Biochemist: The target is a TlpA family protein disulfide reductase from Massilia: MKFRAARWLSCLAGLVLAGAAHAATVPAPGQQVALPQLAAAAGVSPSLMQGKVVVVAWFASWCPYCMHEAPQLQRLFAANQDRIVVVGVNVEKGDPGQAAKVKEWVARFGWTFPVVLDGTALERVTGKPKGIPSMVVLGRSGVVHQVESGEMLDEDFEDIAAFARREVP

The starting nanobody, numbered sequentially along its chain, is: QVQLQESGGGLVQPGGSLRLSCAASGSIGRIYKMGWYRQVPGKERELVATIDDAGIEEFADSARGRFTISRGNAKNTVYLQMNNLKPEDTAVYYCWSVFLDRGARDTWGQGTQVTVSS

A model of the two together, with the target as the first chain:
């Protein structure tokens, strides 16, 4: 018996429901994301994610809120590399000069974690956010811990770090 | 929801001019940037021009000097004045905008055809 957000199956899910084919949405806290499929879609080794908290963060080079958040995301990753993996997802697929804009962004903000230029396959696994910045935080088993929409505060990044210390002692 | 509606496309002879308009409607929040992209069938959508909320303009090389971009007084409308049109300007022109509302998002119009042919 498969249970997902089905189009009009109701009583067991309490979540987004669709029939045989449905619009992907960012999963809710408590839902399971298959980490091997996420790693494959991100173009990284599954071992990168094994036993760690996984943070998926969507951004664009034109996004002023993303610019403010970018240093905080790098600080989170750099201070917690033994517990946290970060995957950035650029939403500008198909835009002219995407690769160059992302390269400049990575250099500007000193990002040292992987960045995905084509999020299509990844978004089939995680859903697609409506706006950016957006973030999904997964526990070490792939269970969604937290979903954030919009700009995060320093306290929110500290809360993620605290979660990772509990999840990966 | 935000909708972008383009107008002003059509058929024009080489050397002619067209003015494209785009109006944003719906729950638009604050408009950070508006602009125009174009697409020739079988090719990737490409930048033509943008203008941000500080009035800073950006143009593709193919458009610089021939096209101008401006925002309407209410700032929810963008105009593209296209002068000295050439056959290679033939494309579907899409309005594009970035909105700020608890986060940032972009939206595309449905497109308007511009055809430059004798």
């Amino acid at each position: 018996m498969k249970f997902r957000a089905a189009r009009w199956l109701s009583c067991l899910a309490g979540l987004v429901l669709a029939g045989a084919a449905h619009a992907a949405t960012v999963p809710a806290p408590g839902q399971q994301v298959a980490l091997p499929q996420l790693a494959a879609a991100a173009g990284v080794s599954p071992s990168l994610m094994q036993g760690k908290v996984v943070v998926v963060a969507w951004f664009a080079s034109w996004c002023p809120y993303c610019m403010h958040e970018a240093p905080q995301l790098q600080r989170l990753f750099a201070a917690n590399q033994d517990r946290i993996v970060v995957v950035g997802v650029n939403v500008e697929k198909g835009d002219p000069g995407q690769a160059a804009k992302v390269k400049e962004w990575v250099a500007r903000f000193g990002w040292t974690f992987p960045v995905v230029l084509d999020g299509t396959a990844l978004e089939r696994v995680t859903g697609k956010p409506k706006g950016i910045p957006s973030m999904v935080v997964l526990g070490r088993s792939g269970v969604v811990h937290q979903v954030e929409s919009g700009e995060m505060l320093d306290e929110d990044f500290e809360d993620i770090a605290a979660f990772a210390r509990r999840e990966v002692p | 929801q935000v909708q972008l509606q383009e107008s002003g496309g059509g058929l024009v002879q080489p050397g002619g001019s067209l003015r494209l308009s785009c109006a944003a409607s719906g729950s638009i929040g604050r408009i950070y940037k508006m602009g125009w992209y174009r697409q020739v069938p079988g090719k990737e959508r490409e930048l033509v021009a943008t203008i941000d909320d500080a009035g800073i303009e950006e143009f593709a090389d193919s458009a610089r000097g021939r096209f101008t971009i401006s925002r309407g007084n209410a700032k929810n409308t963008v105009y593209l004045q296209m002068n000295n049109l050439k056959p290679e300007d033939t494309a579907v022109y899409y309005c594009w905008s970035v909105f700020l509302d608890r986060g940032a998002r972009d939206t595309w119009g449905q497109g308007t055809q511009v055809t430059v042919s004798s």

Structural biologist: All structures and binding effects here are inferred by computation, not observed.

Biochemist: What happens with Leu100→Tyr and Gly103→Ile in the nanobody's CDR3?

Structural biologist: Leu100 rests against the target's helical Pro64 and Tyr65, while Gly103 grazes its Tyr65, Ile132 and Gly150. The variant is predicted to impair binding. It has no reliable placement, and either larger side chain might crowd the interface.

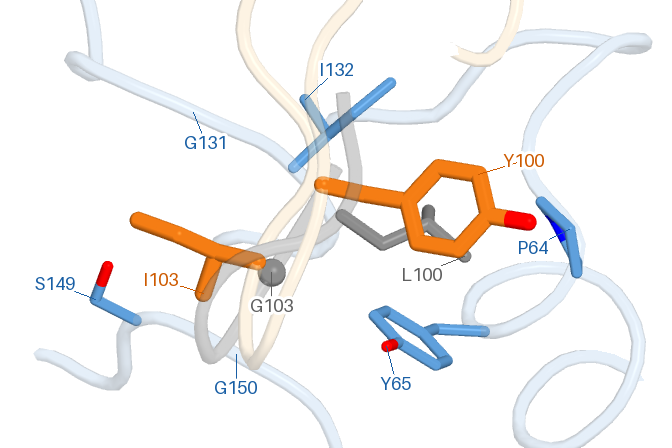
Leu100→Tyr and Gly103→Ile near Pro64, Tyr65 and Ile132, with old side chains gray, new ones orange and target residues blue. These views use one predicted model apiece and draw its polar contacts as dashes; some don't hold up in repeat predictions, and the text doesn't count them.

Biochemist: And Val98→Pro with Arg105→Ser?

Structural biologist: In CDR3, Val98 contacts the target's Trp62 and Arg105 its Gly131, both loop residues. This variant comes out behind in the prediction, with its position uncertain. Proline may distort the backbone, or serine may offer too little surface.

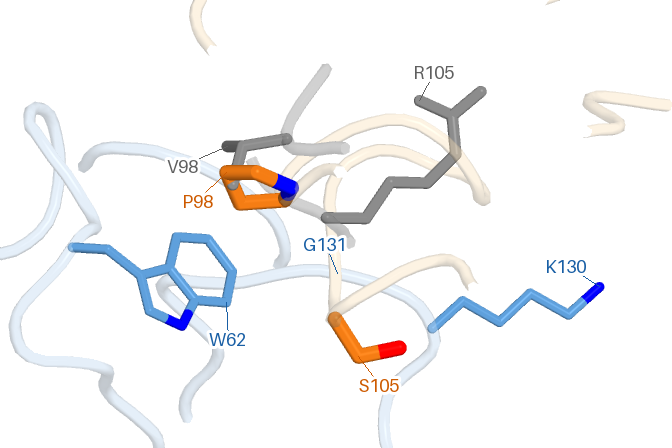
Val98→Pro and Arg105→Ser, overlaid on the earlier pose, near Trp62 and Gly131.

Biochemist: What about Val98→Leu with Ala104→Val?

Structural biologist: Val98 leans on Trp62, and Ala104 makes a backbone-to-backbone hydrogen bond with the target's Ile132. The pair underperforms in silico and yields no dependable model. Added bulk might force those backbones apart.

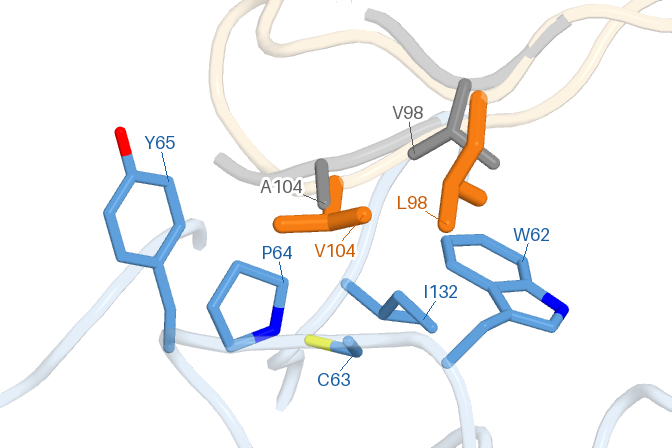
Val98→Leu and Ala104→Val, overlaid on the earlier pose, near Trp62 and Ile132.

Biochemist: How do Asp101→Gly and Asp106→Asn fare?

Structural biologist: Asp101 has no consistent target contact, while Asp106 lies against Trp62. The modelled interface improves, making this the working design. Gly101 brushes Tyr65, and Asn106 keeps the Trp62 contact. Extra flexibility or reduced negative charge could be responsible.

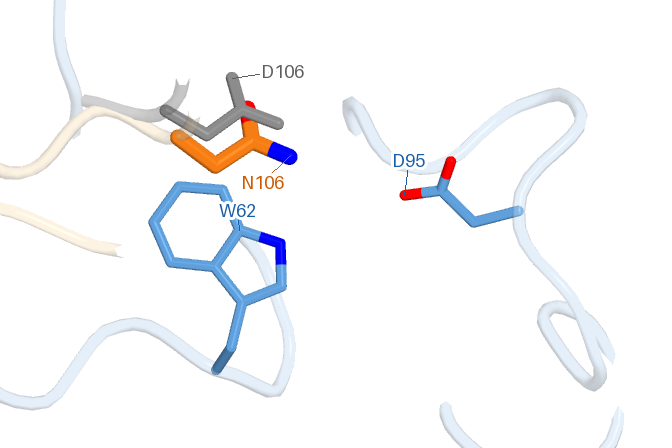
Asp106→Asn beside the target's Trp62 and Asp95.

Biochemist: Then Arg105→Met with the reversal Asn106→Asp?

Structural biologist: Arg105 now lies along the target's Lys130 and Gly131, and Asn106 against Trp62. The variant is superior by the score, so both edits carry forward. Met105 lightly touches all three target residues, and Asp106 still meets Trp62. Removing a positive charge beside Lys130 may help, though that edit isn't isolated.

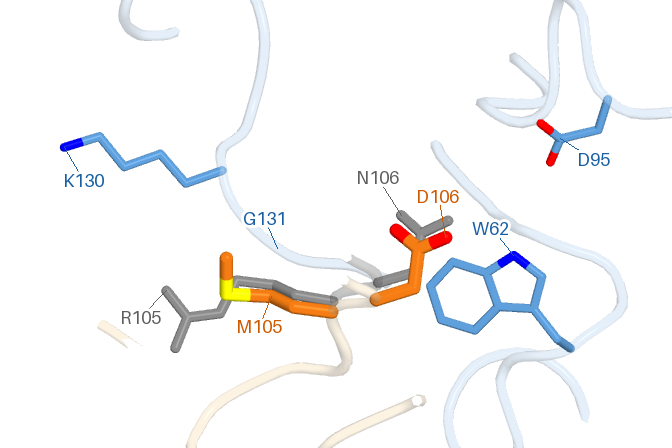
Arg105→Met and Asn106→Asp near Trp62, Asp95, Lys130 and Gly131.

Biochemist: What of Leu100→Phe with Gly103→Arg?

Structural biologist: Leu100 covers Pro64 and Tyr65, and Gly103 skims Tyr65, Ile132 and Gly150. This falls far behind the working design in the prediction, with no trustworthy arrangement. The rigid ring or the long, charged arginine may not fit.

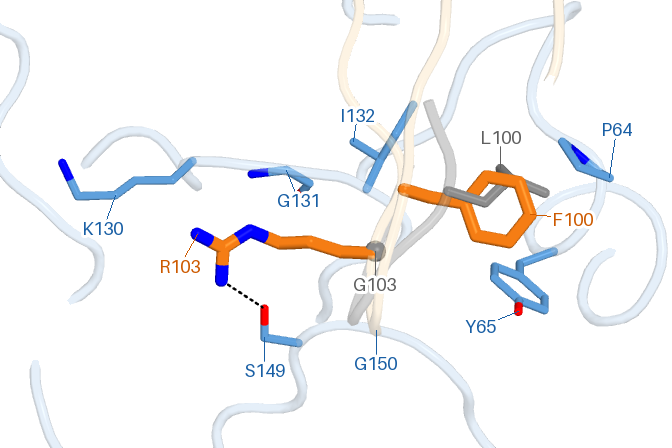
Leu100→Phe and Gly103→Arg near Pro64, Tyr65, Lys130 and Ile132.

Biochemist: And two serines, Ala104→Ser and Met105→Ser?

Structural biologist: Ala104 supplies the backbone bond to Ile132, while Met105 brushes Trp62, Lys130 and Gly131. The variant is inferior by the score. Yet Ser104 keeps that bond, adds another to Ile132's backbone, and nestles against Trp62 and Ile132. Ser105 only grazes Trp62, so losing methionine's reach may outweigh those gains.

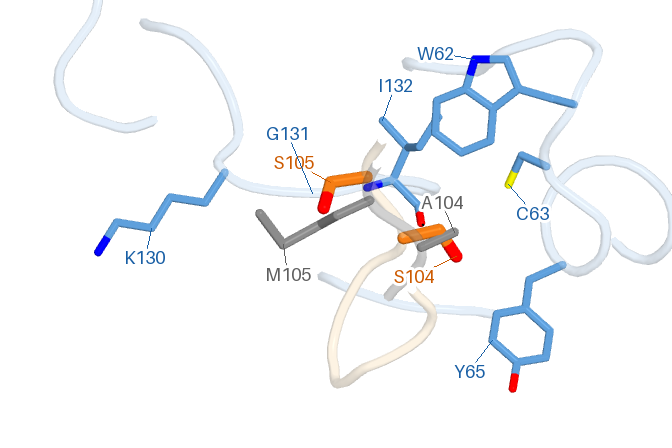
Ala104→Ser and Met105→Ser near Trp62, Lys130, Gly131 and Ile132.

Biochemist: Suppose Leu100→Phe comes with Asp106→Ser?

Structural biologist: The existing residues sit against Pro64 and Tyr65, and against Trp62, respectively. The edits are predicted to impair binding severely, and the complex is poorly defined. Phenylalanine recurs in two large setbacks, which casts suspicion on it without clearing serine.

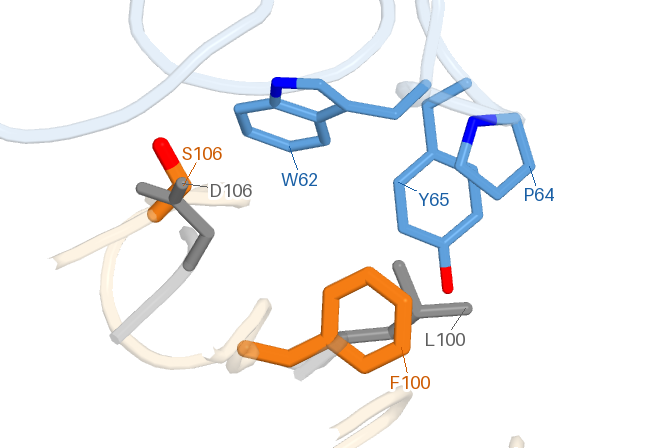
Leu100→Phe and Asp106→Ser near Trp62, Pro64 and Tyr65.

Biochemist: What about Tyr32→Ile in CDR1, together with Leu100→Ile?

Structural biologist: Both original residues press on Pro64, and Leu100 also on Tyr65. The variant underperforms badly in silico, without a credible placement. Isoleucine is hydrophobic too, so shape may matter: it branches close to the backbone and lacks tyrosine's flat face.

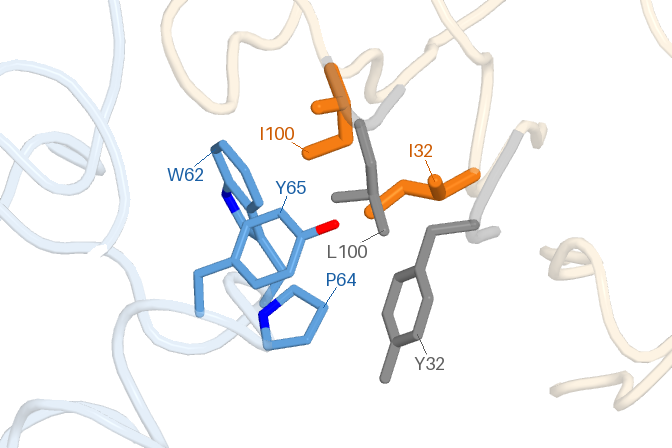
Tyr32→Ile and Leu100→Ile near Trp62, Pro64 and Tyr65.

Biochemist: How about Arg102→Lys and Gly103→Thr?

Structural biologist: Arg102 skims Tyr65 and the target's Ser149, Gly150 and Glu151, while Gly103 has just its faint contacts with Tyr65, Ile132 and Gly150. The modelled interface improves greatly, and this becomes the working design. Lys102 keeps arginine's light contacts, but Thr103 fits against Gly131, Ile132 and the strand residue Ser149. It plausibly fills space that glycine leaves empty, although lysine may contribute.

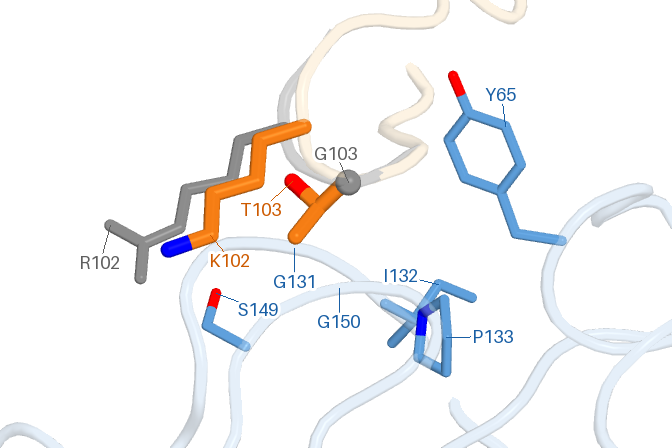
Arg102→Lys and Gly103→Thr near Tyr65, Gly131, Ile132 and Ser149.

Biochemist: And Val98→Leu paired with Ala104→Met?

Structural biologist: Val98 contacts Trp62, and Ala104 now sits against the target's Cys63 while bonding to Ile132. The variant is far inferior by the score, and its orientation is unclear. As with the earlier enlargement of this pair, space seems tight at one or both positions.

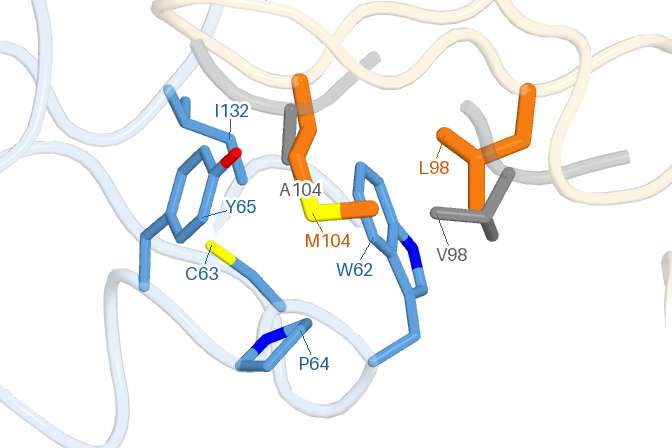
Val98→Leu and Ala104→Met near Trp62, Cys63 and Ile132.

Biochemist: What do Thr103→Val and Met105→Ile do?

Structural biologist: Thr103 meets Gly131, Ile132 and Ser149, and Met105 rests on Lys130. The prediction comes out about level, so the working design stays. Val103 retains threonine's contacts, while Ile105 brushes Trp62, Lys130 and Gly131. Valine resembles threonine in shape, suggesting that fit matters more than the hydroxyl.

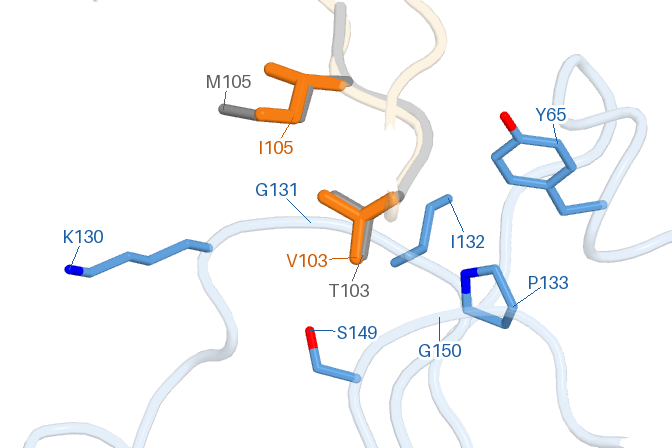
Thr103→Val and Met105→Ile near Lys130, Gly131, Ile132 and Ser149.

Biochemist: Next, Trp96→Phe with Asp106→Leu?

Structural biologist: Both CDR3 residues lie against Trp62, with Asp106 also near the like-charged Asp95 of the target. The modelled interface deteriorates sharply. Leu106 still reaches Trp62, but Phe96 has no lasting target contact, so its smaller ring probably falls short.

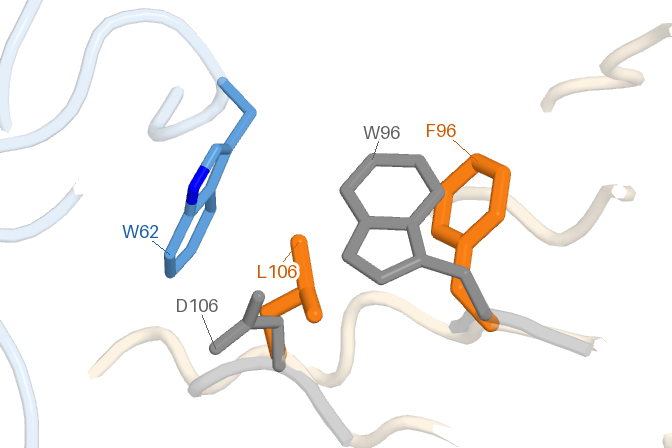
Trp96→Phe and Asp106→Leu beside Trp62.

Biochemist: And Asp106→Leu with Met105→Trp instead?

Structural biologist: Asp106 again starts against Trp62 and near Asp95, with Met105 on Lys130. This underperforms in silico. Leu106 holds the Trp62 contact, whereas Trp105 leaves Lys130 and merely grazes Trp62. Any relief of charge repulsion apparently fails to compensate. The setback is smaller than the previous one, consistent with Trp96 mattering.

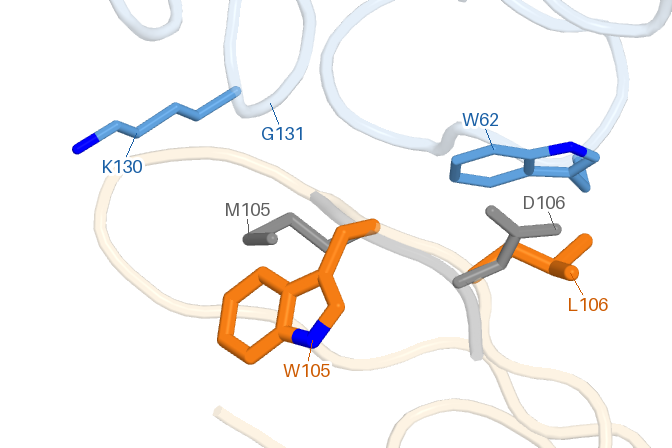
Met105→Trp and Asp106→Leu near Trp62, Lys130 and Gly131.

Biochemist: What follows from Tyr32→Phe and Leu100→Ala?

Structural biologist: Tyr32 and Leu100 share Pro64, and the leucine extends to Tyr65. The variant comes out far behind in the prediction. Phe32 stays on Pro64, but Ala100 retains only Tyr65. Lost hydrophobic coverage is a likely cause, though tyrosine's missing hydroxyl could also count.

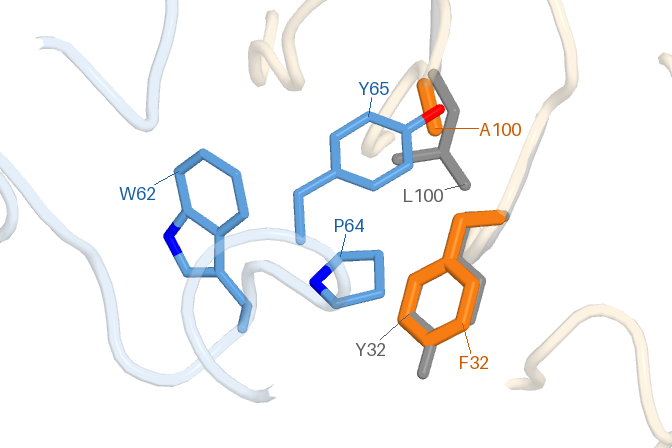
Tyr32→Phe and Leu100→Ala near Trp62, Pro64 and Tyr65.

Biochemist: What about Leu100→Phe with Thr103→Ser?

Structural biologist: Leu100 spans Pro64 and Tyr65, while Thr103 lies against Gly131, Ile132 and Ser149. The pair is predicted to impair binding heavily, and no convincing complex emerges. Phenylalanine now fares poorly with three different partners, suggesting a steric mismatch, though serine also gives up a methyl group.

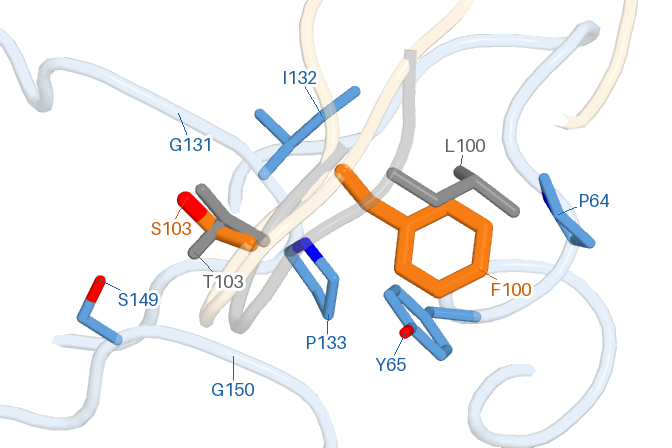
Leu100→Phe and Thr103→Ser near Pro64, Tyr65, Ile132 and Ser149.

Biochemist: And Trp96→Leu with Ala104→Leu?

Structural biologist: Trp96 rests on Trp62, and Ala104 touches Cys63 while bonding to Ile132. The variant underperforms by a wide margin in silico, with its placement unresolved. It may both lose aromatic packing and crowd the backbone bond.

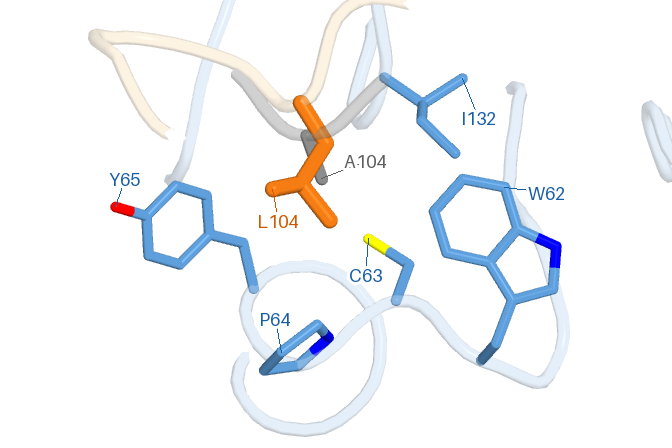
Ala104→Leu near Trp62, Cys63 and Ile132.

Biochemist: Which design is best overall?

Structural biologist: The one carrying Asp101→Gly, Arg102→Lys, Gly103→Thr and Arg105→Met. It is far superior to the start by the score, with a confidently modelled interface in which Gly101's backbone hydrogen-bonds to Tyr65.

Its sequence is: QVQLQESGGGLVQPGGSLRLSCAASGSIGRIYKMGWYRQVPGKERELVATIDDAGIEEFADSARGRFTISRGNAKNTVYLQMNNLKPEDTAVYYCWSVFLGKTAMDTWGQGTQVTVSS

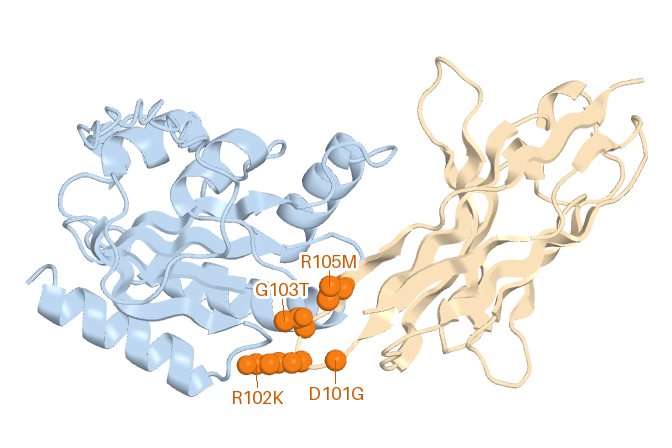
The whole final complex, with the target pale blue, the nanobody pale orange and side chains that differ from the start as orange spheres.

Biochemist: So what does this target want from a binder?

Structural biologist: The predictions favor close packing around its Trp62, Pro64 and Tyr65. On the binder, that means a large aromatic Trp96 and compact Val98 against Trp62, Tyr32's ring on Pro64, and Leu100 bridging Pro64 and Tyr65. The framework's Tyr37 contacts the target's Pro96, though it is never varied. Asp106 also meets Trp62, and seems tolerated despite the nearby Asp95.

Along the target's loop from Lys130 to Ile132, they favor a small Ala104 with its backbone bond, a compact, branched threonine or valine at 103, and an uncharged methionine or isoleucine at 105, with flexible Gly101 nearby. They disfavor shrinking Trp96, replacing Leu100, especially with an aromatic, and adding bulk at 98 or 104. Because every variant pairs two edits, these preferences for single positions remain inferences.